The starting design is a 93-residue helical minibinder modelled against uteroglobin, a small secreted mammalian protein.

Target: MRLFLSVLLVTLALCCSKANGITCPALVTEVEKFLFLSMPAYKATLQILYDPPQEIIVAKMTVKACTDQMSFENKMLISSTLAKAMENCK

Starting design: SKKKKLKKKFKKEKKKILKKNPFAKLFAIEMKIVLKGIFSQIKKSKNPEKVAEDIADDLYDQKEKAEKEKDPDRDFRLVFIYEALDELEEALN

Structure prediction before any mutation:
């Protein structure tokens, strides 16, 4: 229960912390970092950009360990859908 | 209607995946936030209903492909698709 709330708050905070300038490219870029960066690189990105509490880092990295089991092709299909949706953002 | 029947079917299928795979549940939560942010912009387009229909058609095609994948890829792709369909419909309301 609290893990789901923590993940929701982290994702919302990460998306909103960029000076209320949430754009479609920024949202898509955040998903692409999550899907495609290595575990150490993604963790470093979280620490440098957001410096969140360790609990939040652990939660994000736990989910990433599972999604990293997806093939590159399947990650690309998810990313492609987001890129298509982004075409309607200005 | 046929749309409401299909939507109910997809919600049932999503719930089944989320029950068996708690990591897919966490992934779905994260994707819901991102998809809500992206799809909220559809109302600003020239023809929001056409844009949404085009995206939905692609999602239905991707669903057919995803159902043939092995787990865990199948679970992650399907929950992403179902969340996207849900948020797409909410964006038009």
């Amino acid at each position: 229960m609290r893990l789901f709330l923590s993940v929701l708050l982290v994702t919302l905070a990460l998306c909103c912390s960029k000076a209320n300038g949430i754009t479609c490219p920024a949202l898509v870029t955040e998903v692409e970092k999550f899907l495609f960066l290595s575990m150490p690189a993604y963790k470093a990105t979280l620490q440098i950009l957001y410096d969140p509490p360790q609990e939040i880092i652990v939660a994000k990295m736990t989910v990433k360990a599972c999604t990293d089991q997806m093939s590159f092709e399947n990650k690309m299909l998810i990313s492609s859908t987001l890129a298509k949706a982004m075409e309607n953002c200005k | 209607s046929k749309k409401k029947k299909l939507k109910k079917k997809f919600k049932k299928e999503k719930k089944k995946i989320l029950k068996k795979n708690p990591f897919a549940k966490l992934f779905a939560i994260e994707m819901k936030i991102v998809l809500k942010g992206i799809f909220s912009q559809i109302k600003k387009s020239k023809n929001p209903e056409k844009v949404a229909e085009d995206i939905a058609d692609d999602l239905y095609d991707q669903k057919e492909k995803a159902e043939k994948e092995k787990d865990p890829d199948r679970d992650f792709r399907l929950v992403f698709i179902y969340e996207a369909l849900d948020e797409l419909e909410e964006a038009l309301n």

The binder's second helix lays mostly nonpolar side chains along the target's helices, while its third and fourth helices cover the stretch from target Cys66 to Asn88. Binder Glu30 and Asp58 form salt bridges with target Lys60 and Lys84. All structures and binding outcomes here are computed, not measured. Each variant is built on the best design so far and compared with it, and mutated residues are always the binder's.

What happens with Phe27 to Met and Glu30 to Leu? Phe27 rests on target Phe34, Thr67 and Ile78, and Glu30 pairs with target Lys60.

Prediction: A large loss, with no reliable binding pose. Removing an aromatic ring and a salt bridge together may be too costly.

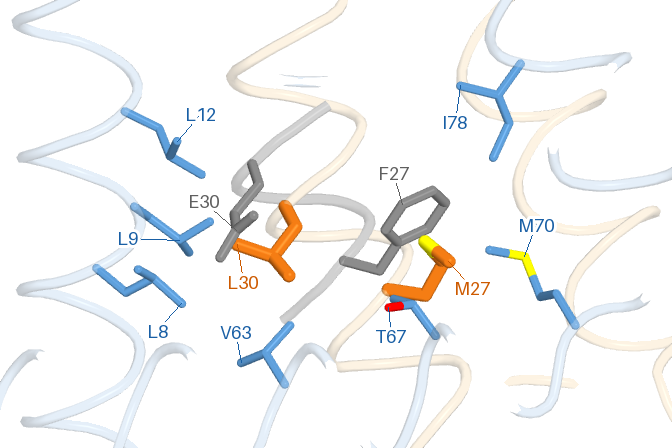
Phe27 to Met and Glu30 to Leu near target Leu8, Val63 and Thr67, with old side chains gray, new ones orange and target residues blue. Here and below, any dashes link polar atoms that lie close in one sampled model; the text goes by what most predictions agree on, which may be fewer bonds.

How about Phe27 to Tyr, Gln62 to Met and Phe76 to Met? Phe27 sits as before, Gln62 grazes target Leu77 and Thr81, and Phe76 covers target Cys66, Thr67 and Met70.

Prediction: This is a far poorer predicted binder, and its placement is uncertain. Both phenylalanines may matter, but their effects cannot be separated.

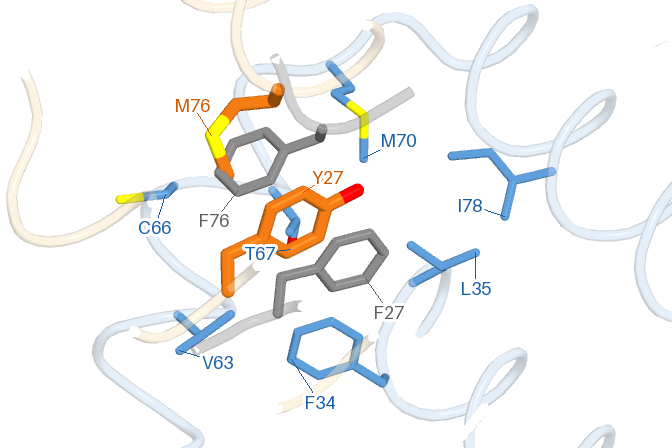
Phe27 to Tyr and Phe76 to Met near target Phe34, Thr67 and Met70.

What does Ile55 to Leu do? Ile55 only brushes target Ala85 and Asn88.

Prediction: A gain, and the mutation is kept. Leu55 settles against target Lys84 and Ala85, probably because branching farther from the backbone improves its reach.

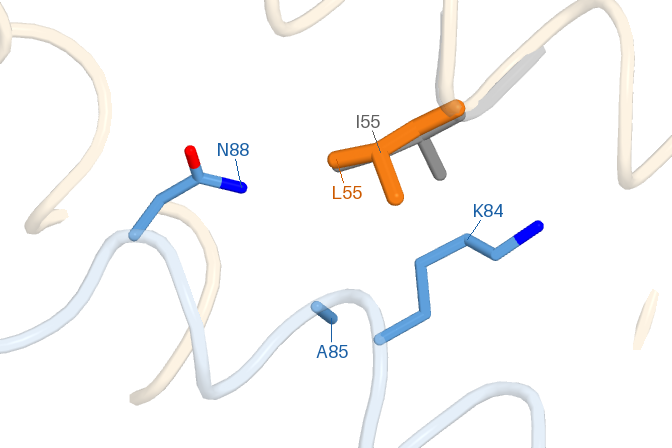
Ile55 to Leu beside target Lys84, Ala85 and Asn88.

What comes of Leu26 to Tyr, Phe27 to Leu and Phe80 to Trp? Leu26 touches target Leu3, Phe4, Val7 and Val63, Phe27 lies against target Phe34, Thr67 and Ile78, and Phe80 meets target Ile78, Thr81 and Leu82.

Prediction: The result is a large predicted loss. Tyr26 retains only target Val63, Leu27 only target Thr67, and Trp80 loses target Leu82, suggesting a worse nonpolar fit.

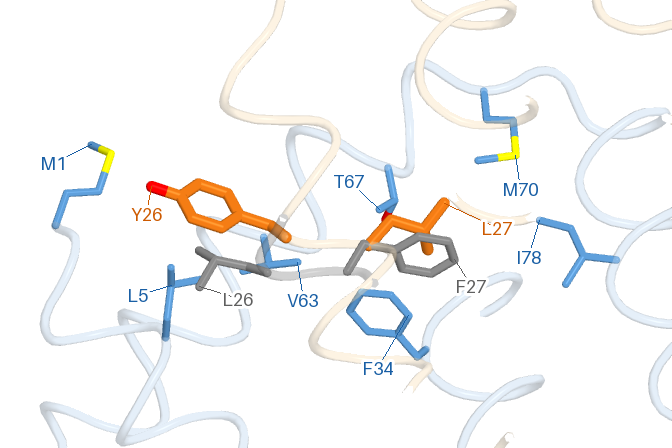
Leu26 to Tyr and Phe27 to Leu near target Phe34, Val63 and Thr67.

How does Ile38 to Tyr fare? Ile38 nestles among target Cys24, Leu27 and Ala85.

Prediction: It makes a much poorer predicted binder. Tyr38 hydrogen-bonds to the target backbone at Leu27 and Val28, but binder Leu26, Met31 and Val34 each lose a contact. The bulky ring may prop the helix away.

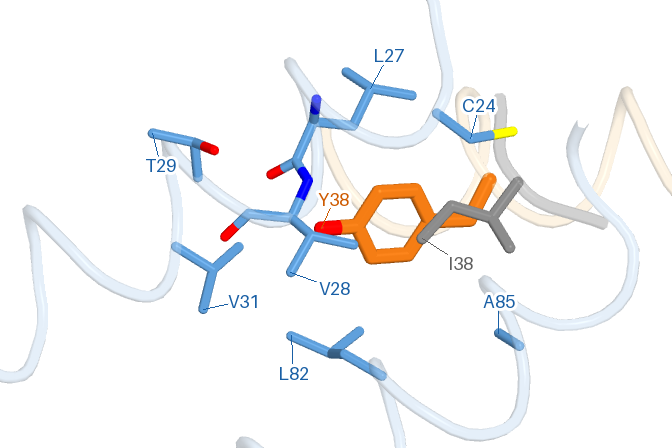
Ile38 to Tyr among target Cys24, Leu27, Val28 and Ala85.

What about Ile33 to Ala? Ile33 contacts target Thr11, Leu12 and Cys15.

Prediction: Essentially no change, and Ile33 stays. Alanine reaches only target Leu12, so isoleucine's extra contacts seem to add little.

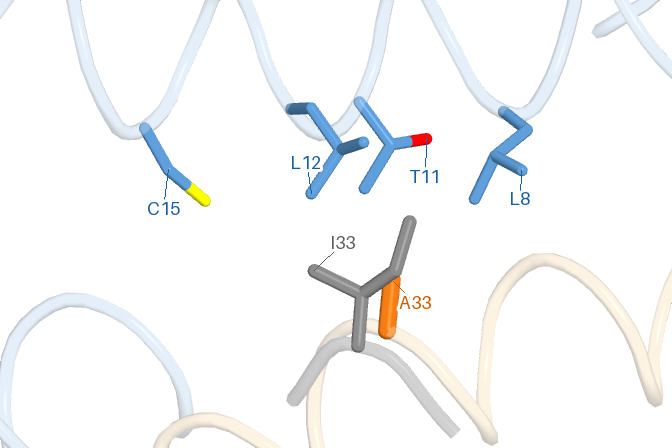
Ile33 to Ala facing target Thr11, Leu12 and Cys15.

What follows from Ile33 to Phe, Asp73 to Asn and Arg77 to Leu? Ile33 sits as before, Asp73 hydrogen-bonds to target Ser71 and Asn74, and Arg77 to target Asn74.

Prediction: A gain, so all three carry forward. Phe33 reaches target Leu8, Leu12 and Leu27, Asn73 touches target Gln69, and binder Leu77 meets target Asn74, Leu77 and Ile78. Added nonpolar packing may outweigh the lost hydrogen bonds.

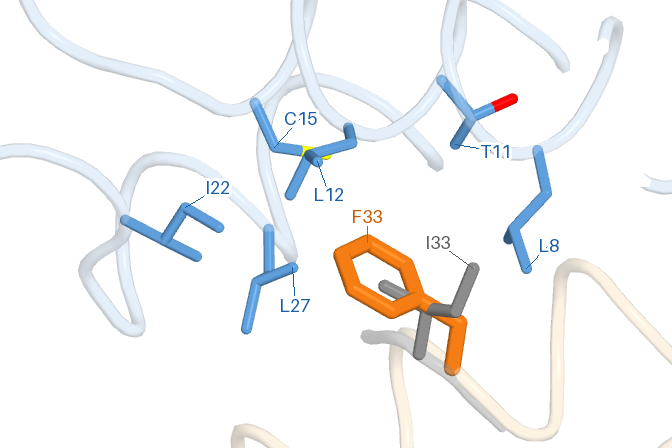
Ile33 to Phe among target Leu8, Leu12 and Leu27.

What is the effect of Gln62 to Tyr and Pro72 to Asn? Gln62 now touches target Leu77 and hydrogen-bonds to target Thr81, while Pro72 has no lasting contact.

Prediction: This is a better predicted binder, and both mutations stay. Tyr62 lies against target Leu77, and Asn72 hydrogen-bonds to target Gln69. Either the broad ring or the new bond could be responsible.

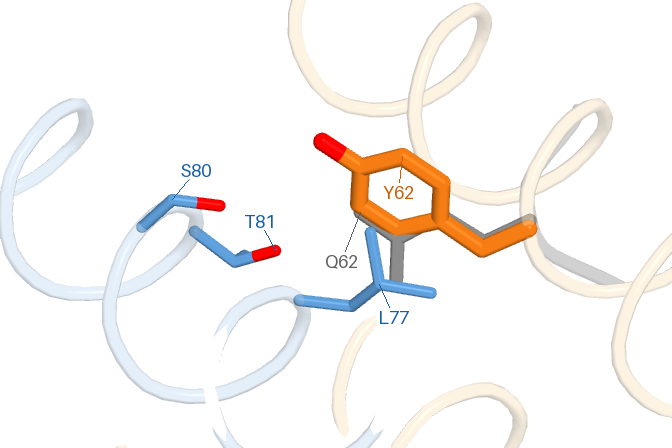
Gln62 to Tyr beside target Leu77, Ser80 and Thr81.

How do Phe27 to Val, Glu30 to Asp and Leu35 to Asn perform? Phe27 contacts target Phe34, Val63 and Thr67, Glu30 bonds to target Thr11 and Lys60, and Leu35 skims target Leu82.

Prediction: They bring a large predicted loss. Asp30 keeps both polar links and Asn35 still skims the target, but Val27 hardly reaches target Thr67. The missing ring is the likeliest cause.

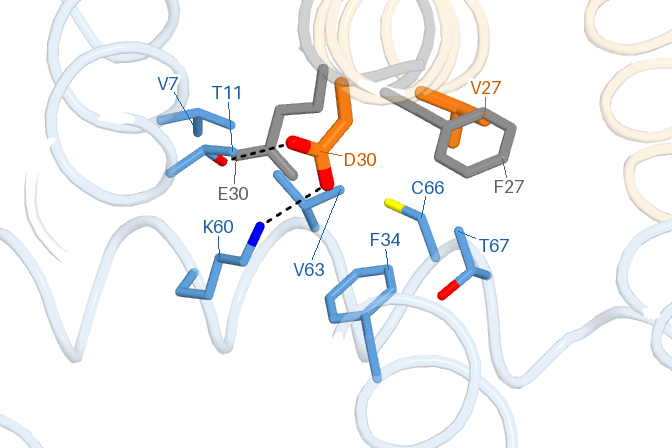
Glu30 to Asp and Phe27 to Val near target Thr11, Phe34 and Lys60.

What about Lys25 to Leu with Asn72 to Arg? Lys25 leans on target Phe4, and Asn72 bonds to target Gln69.

Prediction: A loss. Neither new side chain holds a contact, and binder Asn73 loses its hydrogen bonds to target Ser71 and Asn74. The polar network here seems disturbed.

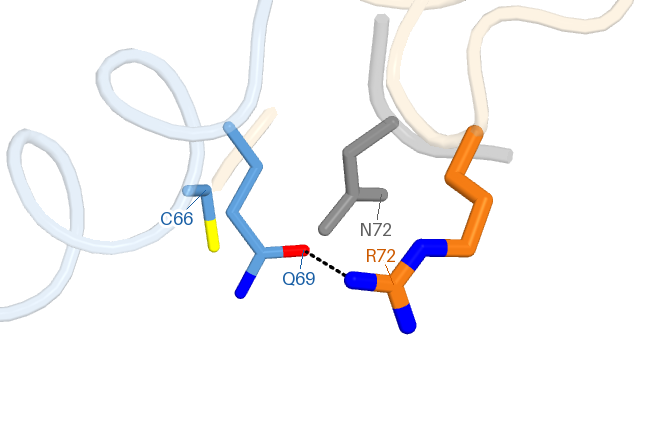
Asn72 to Arg near target Cys66 and Gln69.

What do Phe27 to His and Asn72 to Gln do? Phe27 touches target Phe34, Val63 and Thr67, and Asn72 bonds to target Gln69.

Prediction: The variant is a poorer predicted binder. His27 misses target Phe34, and Gln72 touches target Cys66 and Gln69 without the hydrogen bond. A more polar ring and a longer amide may each fit less well.

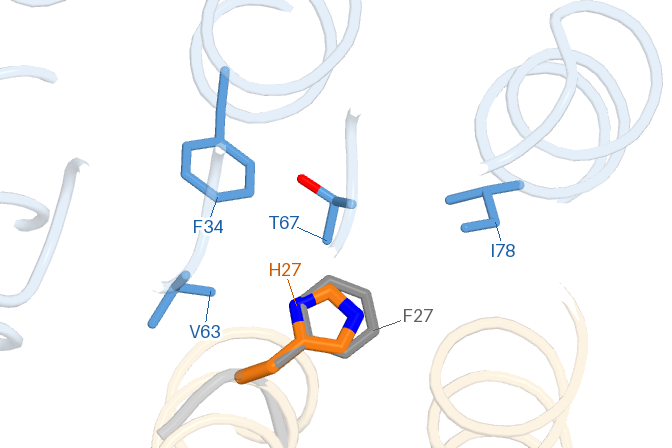
Phe27 to His beside target Phe34, Val63 and Thr67.

What happens with Ile29 to Leu, Ile38 to Leu and Ser45 to Ala? Ile29 contacts target Phe4 and Leu8, Ile38 meets target Cys24, Leu27, Leu82 and Ala85, and Ser45 grazes target Asn88.

Prediction: Together they give a predicted gain and are kept. Leu29 loosens its contacts and Ala45 changes little, while Leu38 adds target Val28. Leucine may fill that hollow better, though it is not tested alone.

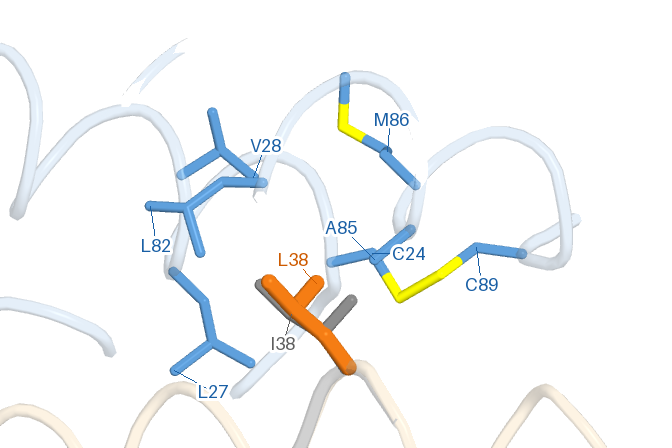
Ile38 to Leu among target Cys24, Val28, Leu82 and Ala85.

How do Phe33 to Trp and Leu77 to Gly fare? Phe33 now rests on target Leu12, Cys15, Ile22 and Leu27, and binder Leu77 on target Met70, Asn74 and Ile78.

Prediction: A loss. Trp33 finds no stable contact, and Gly77 merely brushes target Met70. Tryptophan may be too large, while glycine gives up packing and tends to weaken helices.

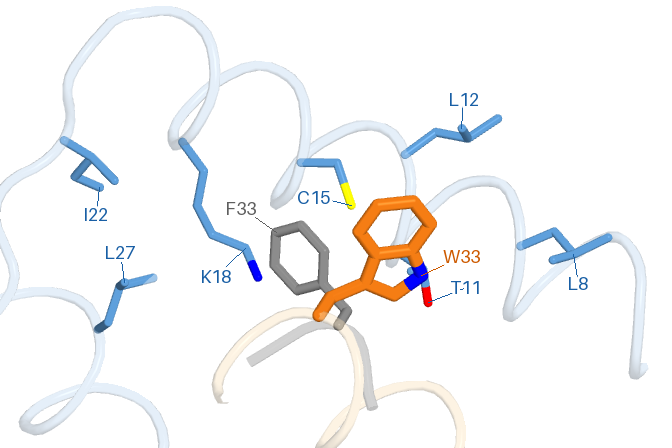
Phe33 to Trp near target Leu12, Cys15, Ile22 and Leu27.

What comes of Val51 to Ile and Phe76 to Asp? Val51 skims target Asn88, and Phe76 covers target Cys66, Thr67 and Met70.

Prediction: Predicted binding weakens. Ile51 packs against target Asn88, and Asp76 hydrogen-bonds to target Thr67 but loses target Cys66. A small charged group is probably a poor substitute for a ring on this patch.

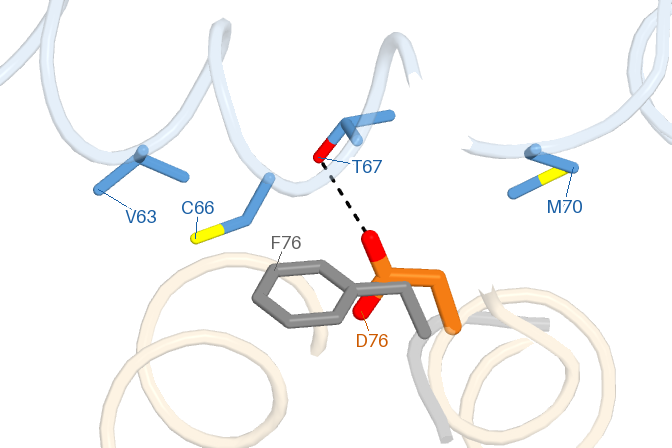
Phe76 to Asp beside target Cys66, Thr67 and Met70.

How about Leu29 to Gly, Lys44 to Leu and Leu59 to Ser? Leu29 lightly touches target Phe4 and Leu8, Lys44 has no steady partner, and Leu59 grazes target Thr81.

Prediction: A large loss. Gly29 only brushes target Leu8, and the other two hold no contact. Such small changes hardly explain the drop, so the binder's own helices may be destabilized.

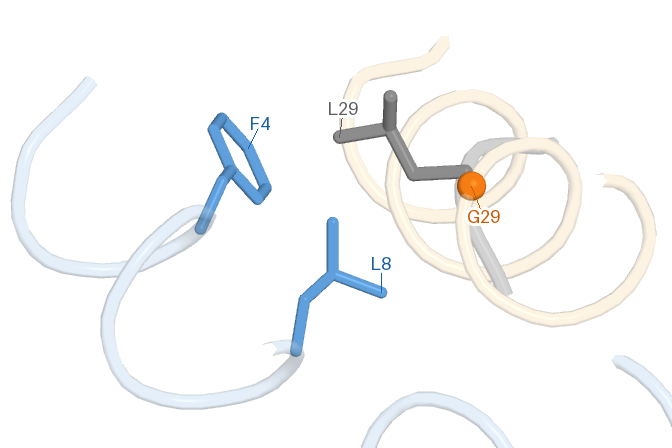
Leu29 to Gly near target Phe4 and Leu8.

What follows from Asp54 to Asn, Leu59 to Tyr and Phe80 to Met? Asp54 skims target Lys84, Leu59 skims target Thr81, and Phe80 lies on target Ile78, Thr81 and Leu82.

Prediction: This makes a poorer predicted binder. Asn54 loses touch, yet Tyr59 hydrogen-bonds to the target backbone at Thr81 and Ala85, and Met80 keeps the same partners. The contacts offer no clear explanation.

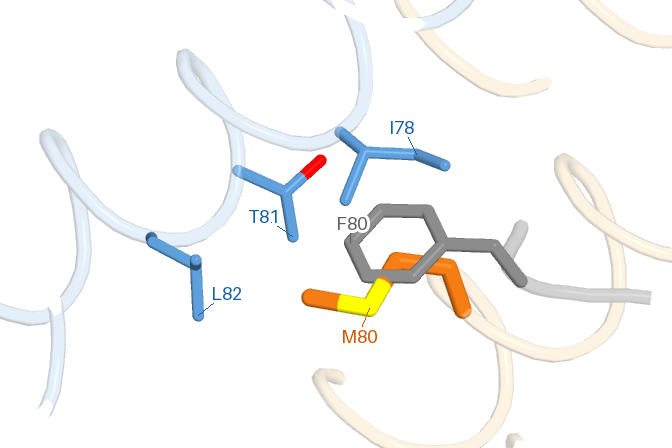
Phe80 to Met against target Ile78, Thr81 and Leu82.

What is the effect of Phe33 to Ile, Gln41 to Tyr and Asp58 to Asn? Phe33 spans target Leu12, Cys15, Ile22 and Leu27, Gln41 touches target Asn88 and Cys89, and Asp58 pairs with target Lys84.

Prediction: The outcome is a predicted loss. Tyr41 adds target Cys24, but Ile33 reaches only target Leu8 and Leu12, and neutral Asn58 cannot form the salt bridge. Either sacrifice could account for it.

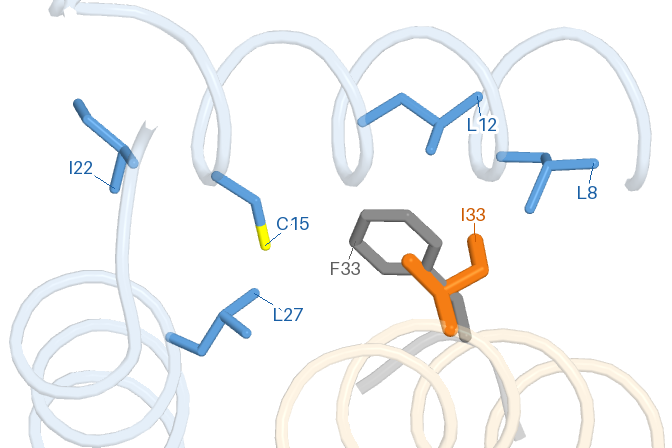
Phe33 to Ile near target Leu8, Leu12 and Leu27.

What do Phe33 to Trp, Tyr62 to Phe and Asn72 to Trp bring? Phe33 sits as before, Tyr62 touches target Leu77 and hydrogen-bonds to target Ser80, and Asn72 bonds to target Gln69.

Prediction: A far poorer predicted binder. Trp33 just grazes target Ala13, Phe62 meets target Leu77 and Ile78, and Trp72 shifts to target Cys66. Both hydrogen bonds vanish, and tryptophan again seems oversized at position 33.

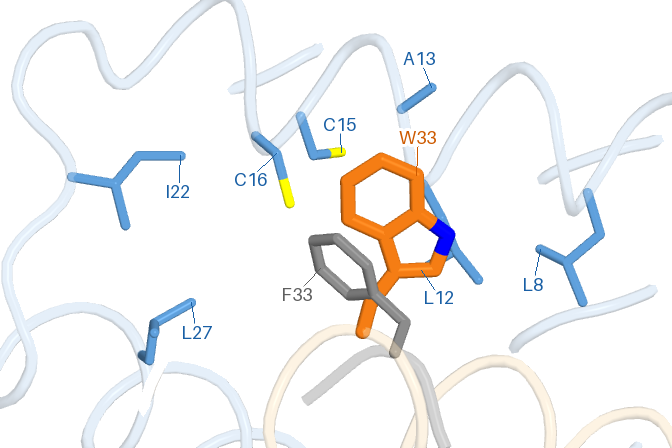
Phe33 to Trp near target Leu12, Ala13 and Cys15.

What about Phe27 to Pro, Leu38 to Lys and Ile42 to Leu? Phe27 contacts target Phe34, Val63 and Thr67, Leu38 fills the hollow between target Cys24 and Ala85, and Ile42 brushes target Asn88.

Prediction: A large loss, with no trustworthy pose. Proline probably disrupts the helix, and lysine would put a charge in a nonpolar site.

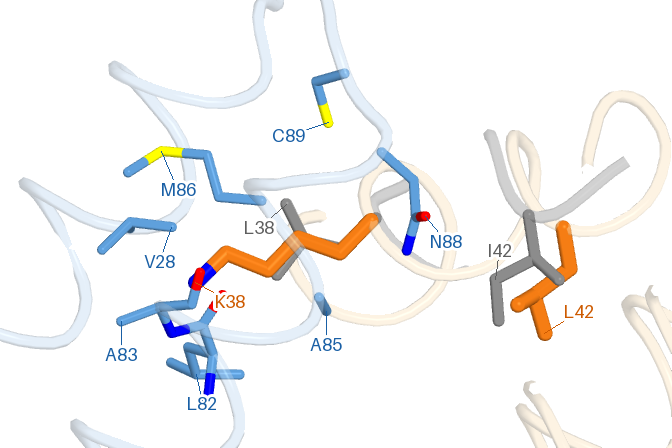
Leu38 to Lys and Ile42 to Leu, overlaid on the earlier design's pose, near target Val28, Leu82, Ala85 and Asn88.

The best design overall combines Leu29, Phe33, Leu38, Ala45, Leu55, Tyr62, Asn72, Asn73 and Leu77. It is a far better predicted binder than the start, with a confidently modelled interface.

Final design: SKKKKLKKKFKKEKKKILKKNPFAKLFALEMKFVLKGLFSQIKKAKNPEKVAEDLADDLYDYKEKAEKEKDNNRDFLLVFIYEALDELEEALN

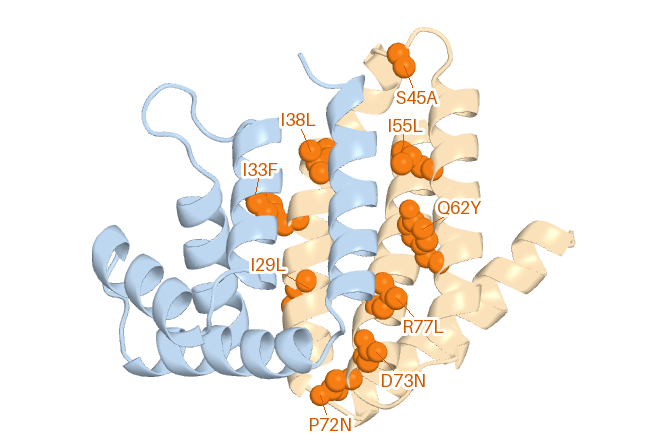
The final complex, with the target pale blue, the binder pale orange and side chains that differ from the start as orange spheres.

The predictions favor a broad, well-fitted nonpolar face on the binder. Phe27 sits against target Phe34, Val63 and Thr67, and every variant replacing it does worse, though always alongside other mutations. Leu26, Phe76 and Phe80 extend that surface. Phenylalanine suits position 33, between target Leu12 and Leu27, and leucine suits positions 38, 55 and 77, with only the gain at 55 shown in isolation.

Around this face, the predictions favor acidic residues at binder positions 30 and 58 opposite target Lys60 and Lys84, Tyr62 by target Leu77 and Ser80, and short amides at 72 and 73 along target Gln69 to Asn74. They argue against tryptophan at 33, tyrosine at 38, charges on the nonpolar patches, and glycine or proline within the contacting helices.